Substitutions in a minibinder for a STAS domain-containing protein

The target is a STAS domain-containing protein from Vibrionaceae, or possibly one domain of it.

Target sequence: MGFSLGEQLDITQVMDLKDRLQAELEQSDSLLIDGSEVSRVDAPGLQLLLTARNLCNNQSIGWKWEGASGELVGAAKTLGLIEPLGLVDFAE

Starting binder sequence: DDDDDDDELKKLFLKVLIKFGKKLAGWFGDDDIEELAEQYKKVAKKVPPKVQKKVLESPEFKKALKEIAQ

The two are predicted to dock like this:
Amino acid sequence: MGFSLGEQLDITQVMDLKDRLQAELEQSDSLLIDGSEVSRVDAPGLQLLLTARNLCNNQSIGWKWEGASGELVGAAKTLGLIEPLGLVDFAE
Amino acid sequence: DDDDDDDELKKLFLKVLIKFGKKLAGWFGDDDIEELAEQYKKVAKKVPPKVQKKVLESPEFKKALKEIAQ
């Protein structure tokens, strides 16, 4: 079962995404993330993902990407988050 | 003078980003995060995109991100 980030990984959606992510992590031993549709991304959105990755590490929940858009990967590069977010395979 | 204005905008943008990141890490309630989201929107509108990029690439912000990653 994948968890879709939708099209907007940004300040307008970050609170709803946080709630959805918390609910998913309460039900699963792993998180499979679909970021292939992301067309808008900002620093708050990436900060959310980083917080979620830390939660998964602390609770031994798997963290795996199903896909990542160019916009998502590009923003992660700017912030130096490719490796912390586990996006190395998508950064080429 | 232009350098002084850029420095103040850098500090402002960095401050709101750090506040928001700390709030996401669960240090404050959800109602406070909506107010910080509005502050972020207002500050980002005032700060030129090239100044924003300098902050996002800065050692200070990267240090704050590492604290979230811990």
């Amino acid at each position: 079962m994948g968890f879709s980030l939708g099209e907007q990984l940004d300040i307008t959606q970050v609170m709803d995404l946080k709630d959805r992510l918390q609910a998913e992590l309460e039900q699963s031993d792993s998180l499979l993330i679909d970021g292939s549709e992301v067309s808008r991304v900002d620093a708050p959105g990436l900060q959310l993902l980083l917080t979620a990755r830390n939660l998964c590490n602390n609770q031994s929940i798997g963290w795996k990407w199903e896909g990542a858009s160019g916009e998502l990967v590009g923003a992660a590069k700017t912030l130096g988050l490719i490796e912390p977010l586990g996006l190395v395979d998508f950064a080429e | 003078d232009d350098d002084d204005d850029d420095d103040e905008l850098k500090k402002l943008f960095l401050k709101v980003l750090i506040k928001f990141g700390k709030k996401l890490a669960g240090w404050f309630g959800d109602d406070d995060i909506e107010e910080l989201a509005e502050q972020y929107k207002k500050v980002a509108k005032k700060v030129p995109p090239k100044v924003q990029k300098k902050v996002l690439e800065s050692p200070e912000f990267k240090k704050a991100l590492k604290e979230i990653a811990q």

All structures and outcomes here are computer predictions, with nothing measured in a lab.

What does G21N+K62Y+A69D do to the starting binder?

Prediction: The modelled interaction gets weaker, so the starting binder remains the parent sequence, the design on which variants are built. The binder's N21 gains a hydrogen bond to target Q47, and its Y62 meets target G80. In binder helix 4, however, A69 rests against target L50, which aspartate only grazes. A charge beside that leucine may outweigh the gains, though the substitutions cannot be judged separately.

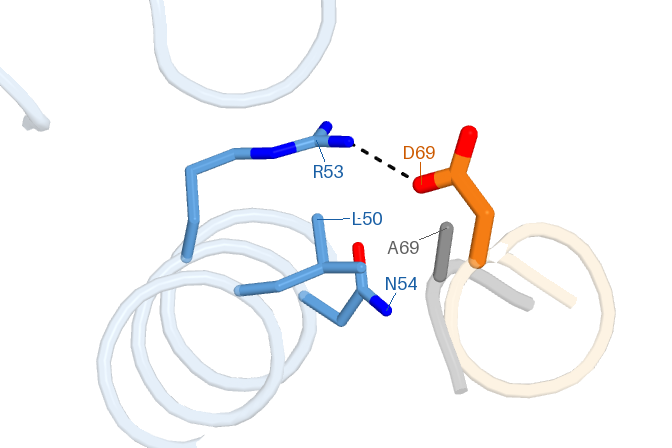
Binder A69D with target L50, R53 and N54, showing the old side chain in gray, the new one in orange and target residues in blue. The close-ups each come from a single predicted structure, whose polar contacts are dashed; the discussion ignores those that don't recur across predictions.

What happens with I68L, in the binder's helix 4?

Prediction: The modelled interaction gets stronger, and this variant becomes the parent sequence. Leucine keeps isoleucine's contacts with target L50 and T51 and the backbone hydrogen bond to N54, while also reaching Q47. Binder E57 now touches target T78 too. Leucine branches farther from the backbone than isoleucine, which may fit this surface better and generally suits a helix.

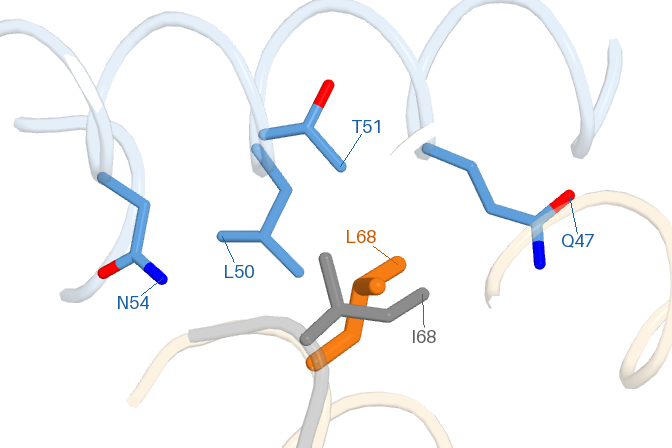
Binder I68L with target Q47, L50, T51 and N54.

How does the binder fare with A25L+G29K+K50E?

Prediction: This variant has a weaker modelled interaction and is set aside. Binder position 25, in helix 1, only brushes target T51 as either alanine or leucine. Positions 29 and 50 have no lasting contact with the target before or after, so the contacts leave the decline unexplained.

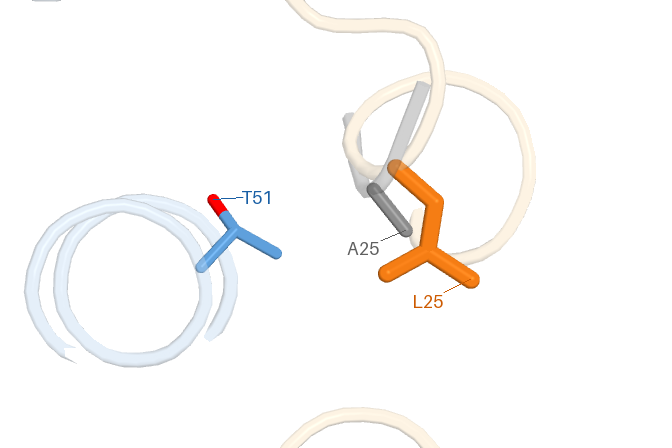
Binder A25L beside target T51.

What is the effect of W27M, in the loop after the binder's first helix?

Prediction: It weakens the modelled interaction, and W27 stays. The tryptophan lies across target K18, L21, L48, T51, A52 and L55, whereas methionine keeps hold of none of them. Binder L17 also loses target P44. Both side chains are hydrophobic, but a thin, flexible one apparently cannot replace a broad ring on this largely nonpolar patch.

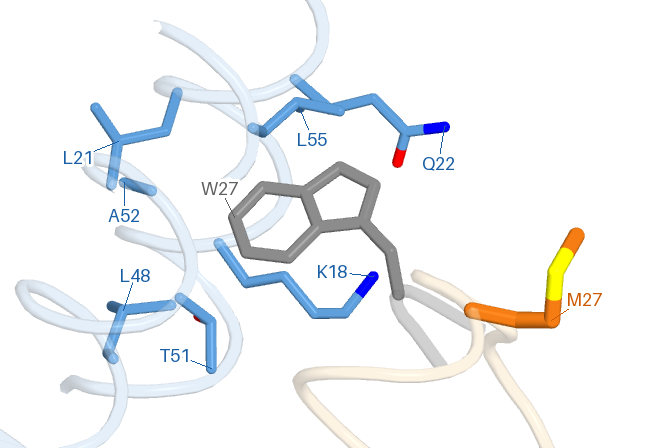
Binder W27M with target K18, L21, Q22, L48, T51, A52 and L55.

What about L56Y+A69L, in binder helices 3 and 4?

Prediction: The modelled interaction comes out weaker, and neither substitution is kept. Tyrosine retains target L79 and adds A43 and T78, while the new leucine meets target L50 just as alanine does. Meanwhile binder E57 loses target T78, and binder L68 loses target T51. The extra bulk may be displacing well-seated neighbors.

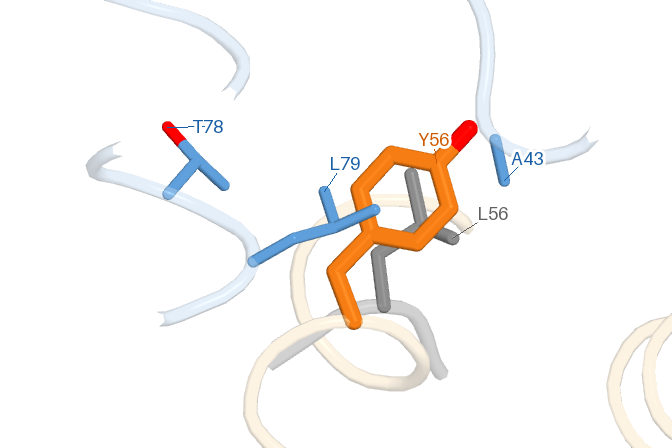
Binder L56Y with target A43, T78 and L79.

How does F28W, next to binder W27, turn out?

Prediction: The result is a weaker modelled interaction, so F28 remains. Phenylalanine only skims target K18, while the new tryptophan covers K18, L21, Q22, L48, T51, A52 and L55 and hydrogen bonds to T51. But binder W27 gives up target T51, A52 and L55. The two rings seem to compete for one patch.

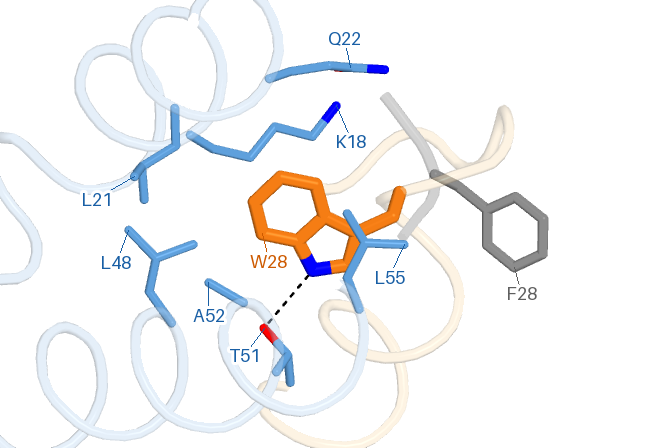
Binder F28W with target K18, L21, Q22, L48, T51, A52 and L55, the old binder overlaid on the new pose.

What follows from D6E+A37V+Q39P in the binder?

Prediction: Together they strengthen the modelled interaction, and all three join I68L in the parent sequence. In binder helix 2, A37 touches only target I11, while valine spans I11 and M15. Binder positions 6 and 39 stay clear of the interface. Fuller hydrophobic packing is a plausible cause, but valine is not tested alone, and proline could matter by bending the helix.

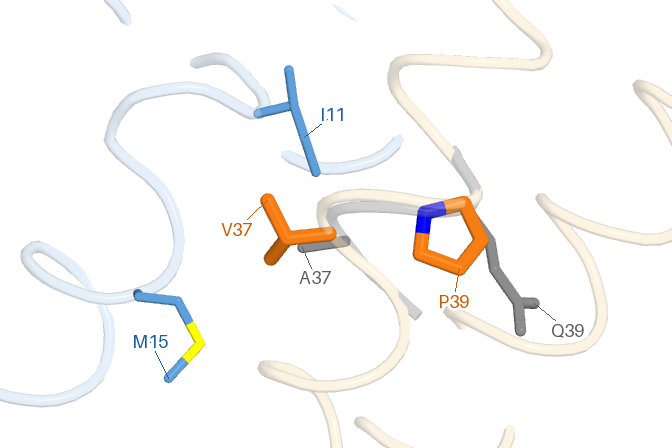
Binder A37V and Q39P with target I11 and M15.

Where does D2E+A64S leave the binder?

Prediction: The modelled interaction is about the same, and the parent sequence stands. Neither position, in helices 1 and 4 respectively, engages the target before or after. Binder W27 picks up target Q22, with no evident benefit.

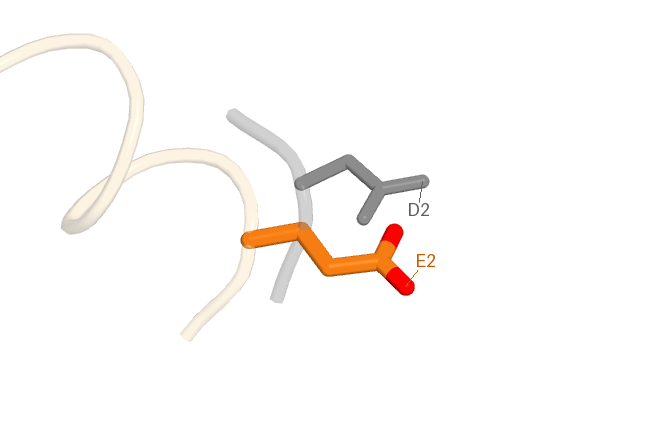
Binder D2E, with no target residue near enough to draw.

How does the binder respond to L17F+L24F in helix 1?

Prediction: The modelled interaction gets far weaker, and both leucines stay. In the parent sequence, L17 sits against target A43 and P44 and has a backbone hydrogen bond with Q47, while L24 meets target Q47, L48 and T51. The variant cannot be placed reliably on the target, so its contacts are unknown. One or both rings may be too large for these sites.

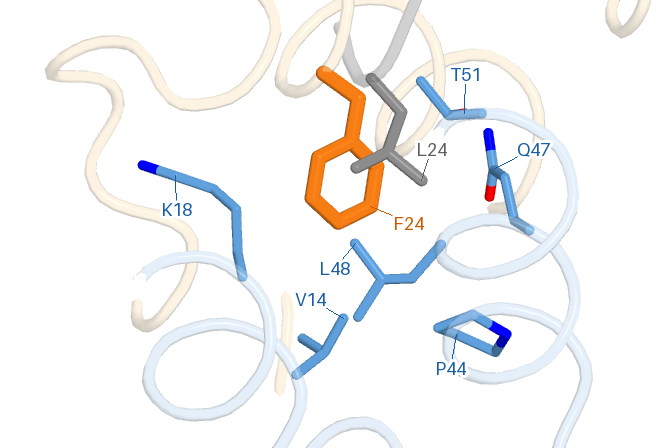
Binder L24F with target V14, K18, P44, Q47, L48 and T51.

What comes of D7E+E8A+A64S in the binder?

Prediction: A much weaker modelled interaction rules this variant out. Positions 7 and 8 remain off the interface, yet the binder settles differently. Its S64 now touches target I11, and its F28 meets target K18 and L48, while its W27 loses target L21, L48 and T51. Unseating the tryptophan may be the cost, but the contacts do not reveal what triggers the move.

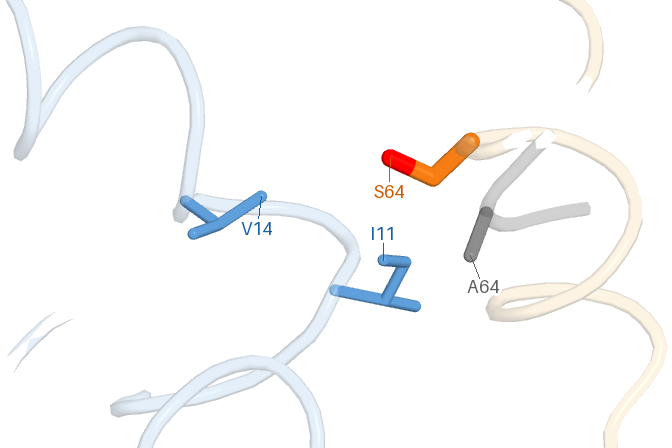
Binder A64S with target I11 and V14, the old binder overlaid on the new pose.

What does E57Q+F61H do in binder helices 3 and 4?

Prediction: The pair makes the modelled interaction weaker and is dropped. Glutamine preserves the contact with target T78. Binder F61 lies against target A43, Q47 and L79, but histidine only grazes the last two, and binder L17 loses target P44. The smaller, more polar ring is the likelier cause, since it offers less to a hydrophobic surface.

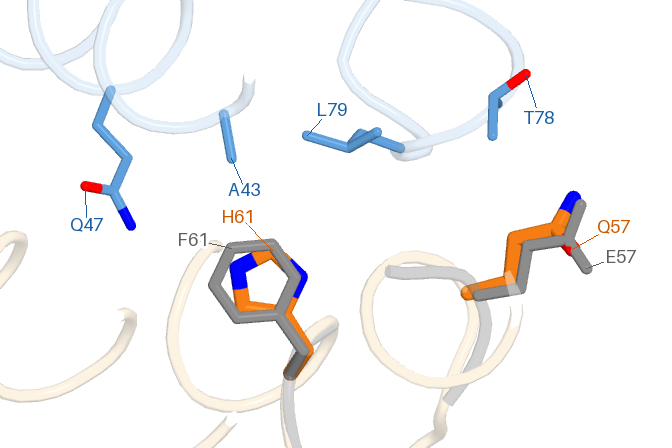
Binder F61H and E57Q with target A43, Q47, T78 and L79.

And F20D+I33E, in binder helices 1 and 2?

Prediction: The modelled interaction weakens, leaving the parent sequence in place. Binder F20 covers target I11, V14 and P44, whereas aspartate hardly reaches I11. Binder I33 meets target M15 and K18, and glutamate holds neither, despite the lysine's opposite charge. The binder's L17, L24 and E34 lose contacts too. Carboxylates are costly to bury and probably suit this greasy surface poorly.

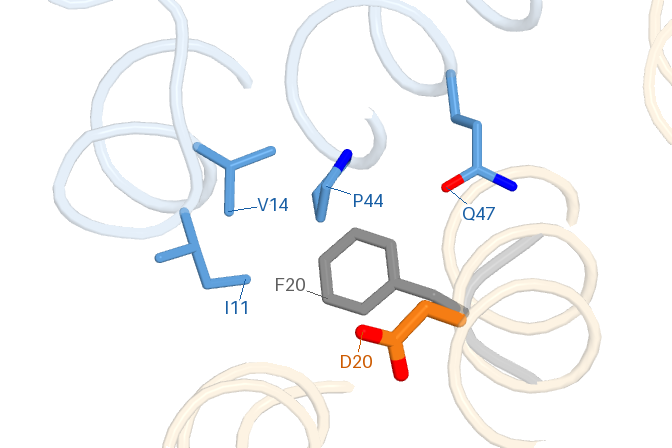
Binder F20D with target I11, V14, P44 and Q47.

What does binder D2E do by itself?

Prediction: The modelled interaction is essentially unchanged, and the variant is not adopted. Both side chains are acidic, and neither settles against the target. Binder L17 loses target P44 here as well, which suggests that this loss alone does not explain the earlier declines.

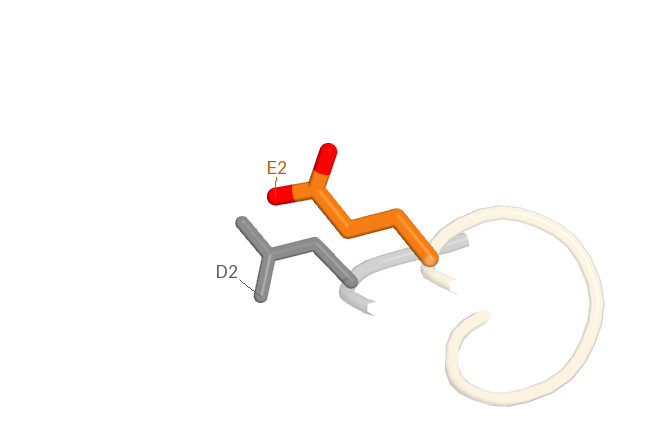
Binder D2E, too far from the target for any of its residues to appear.

How does D30N+E34R play out in the binder?

Prediction: The modelled interaction becomes far weaker, and the pair is discarded. In the parent sequence, E34 in helix 2 leans on target M15. The binder's loop residue D30 has no regular partner on the target, although it forms a salt bridge with target K18 in the starting design. The variant has no dependable placement to inspect. Removing two negative charges and adding a positive one may be unfavorable near that lysine.

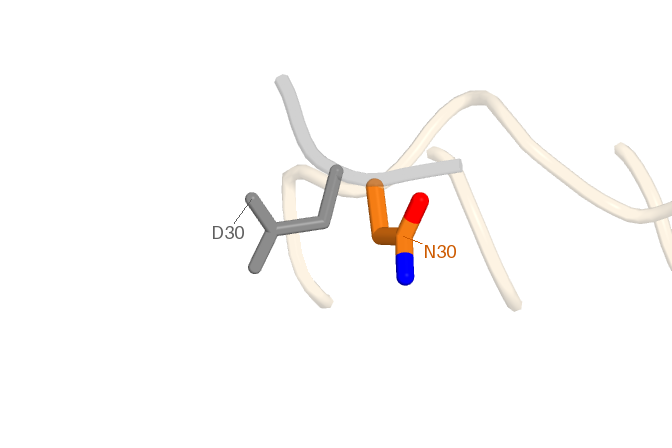
Binder D30N, with the variant overlaid on the earlier design's pose and no target residue close enough to show.

What changes with L17H in binder helix 1?

Prediction: Histidine gives a weaker modelled interaction, so leucine is retained. The contact with target P44 and the backbone hydrogen bond to Q47 survive, but the contact with target A43 goes. A flat, polar ring may fit this nonpolar spot less well than leucine, consistent with the earlier variant containing L17F.

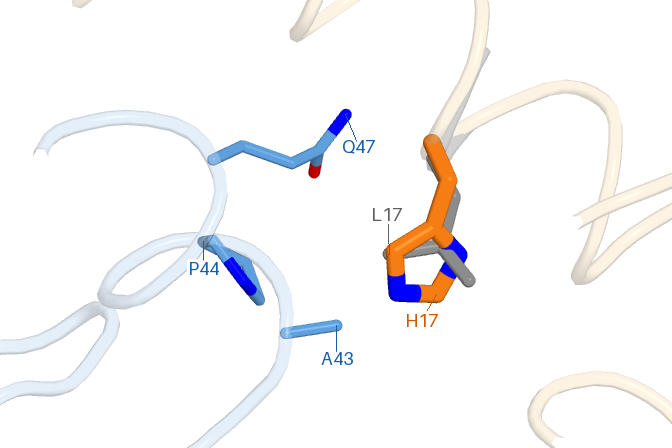
Binder L17H with target A43, P44 and Q47.

What is the outcome of D1S+D2E at the binder's N-terminus?

Prediction: The modelled interaction grows stronger, and both substitutions enter the parent sequence. Neither position has a persistent contact with the target in either version, so the interface offers no explanation. Since D2E alone makes little difference, the gain probably depends on D1S, by itself or in combination.

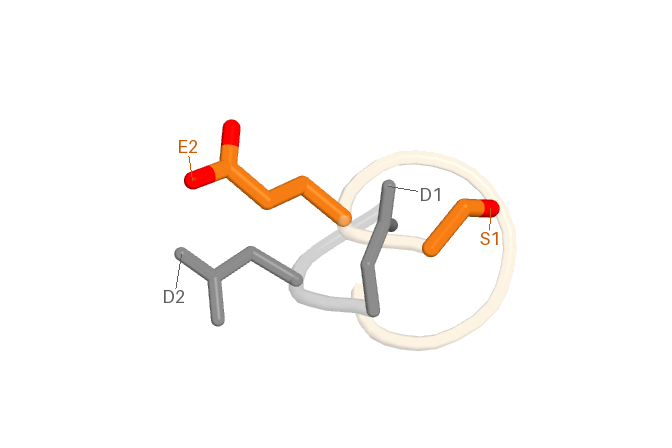
Binder D1S and D2E, with no target residue within drawing distance.

What happens with Y40R+L65I, in binder helices 2 and 4?

Prediction: The modelled interaction weakens sharply, and neither is carried forward. Binder Y40 rests on target I11 and P44, while arginine only skims I11 and D42. Binder L65 reaches target L50, L79 and L81, but isoleucine keeps just L81. Binder W27 also loses target L21 and its backbone hydrogen bond to K18, and binder L68 loses target L50. Loosening two hydrophobic patches at once may explain the size of the drop.

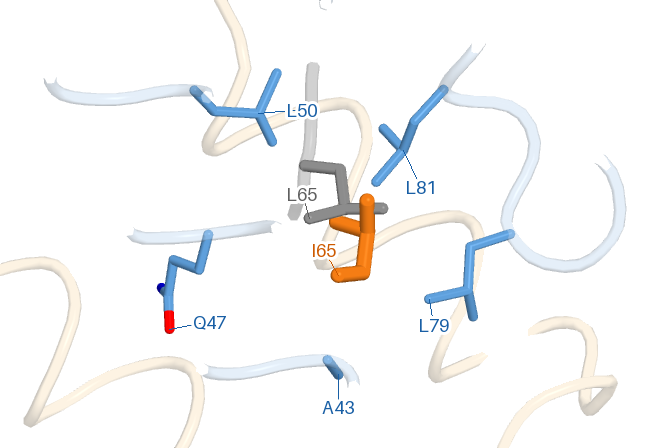
Binder L65I with target A43, Q47, L50, L79 and L81.

How does the binder fare with Y40N?

Prediction: The modelled interaction is weaker, so tyrosine stays. Asparagine holds on to target I11 but loses P44. New contacts from binder K41 to target T12 and from binder F61 to target A43 do not compensate. As with arginine, the replacement seems unable to bridge the isoleucine and proline as an aromatic ring does.

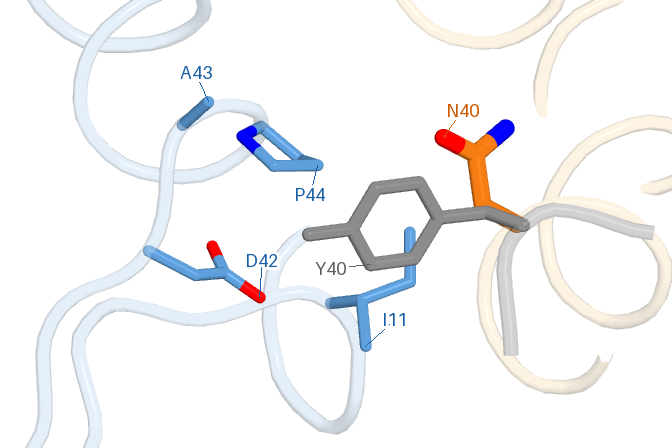
Binder Y40N with target I11, D42, A43 and P44.

The best design overall carries D1S+D2E+D6E+A37V+Q39P+I68L. Its modelled interaction is far stronger than the starting binder's, and its interface is predicted with confidence.

Final binder sequence: SEDDDEDELKKLFLKVLIKFGKKLAGWFGDDDIEELVEPYKKVAKKVPPKVQKKVLESPEFKKALKELAQ

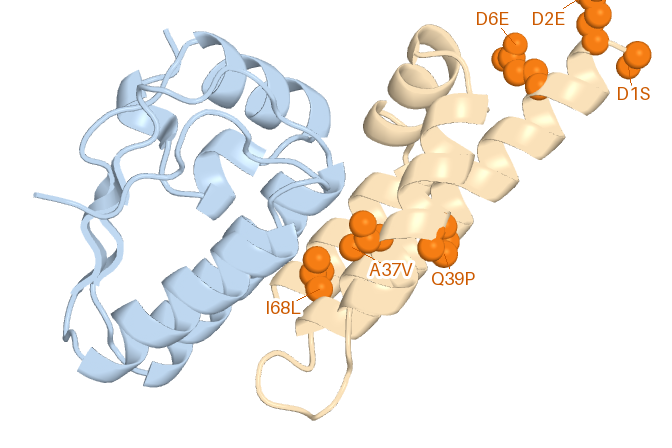
The whole final complex, with the target in pale blue, the binder in pale orange and side chains that differ from the start as orange spheres.

Against this target, the predictions favor hydrophobic side chains of closely matched shape. Aromatic rings suit binder position 20, over target I11, V14 and P44, and position 40, across target I11 and P44. A tryptophan at binder position 27 covers the patch around target L21, L48 and L55. Leucine is preferred to isoleucine at binder position 68, beside target Q47, L50 and T51, and to histidine at position 17. Evidence from combined substitutions, which is less direct, supports binder L24 against target L48, binder I33 and V37 against target M15, and binder F61 and L65 against target L79.

The predictions disfavor polar or charged replacements at these hydrophobic sites, a second tryptophan at binder position 28, and a shift toward positive charge at positions 30 and 34 together. Extra bulk at binder positions 17 and 24, or at 56 and 69, also fares poorly. A new contact appears most useful when it leaves the neighboring side chains seated.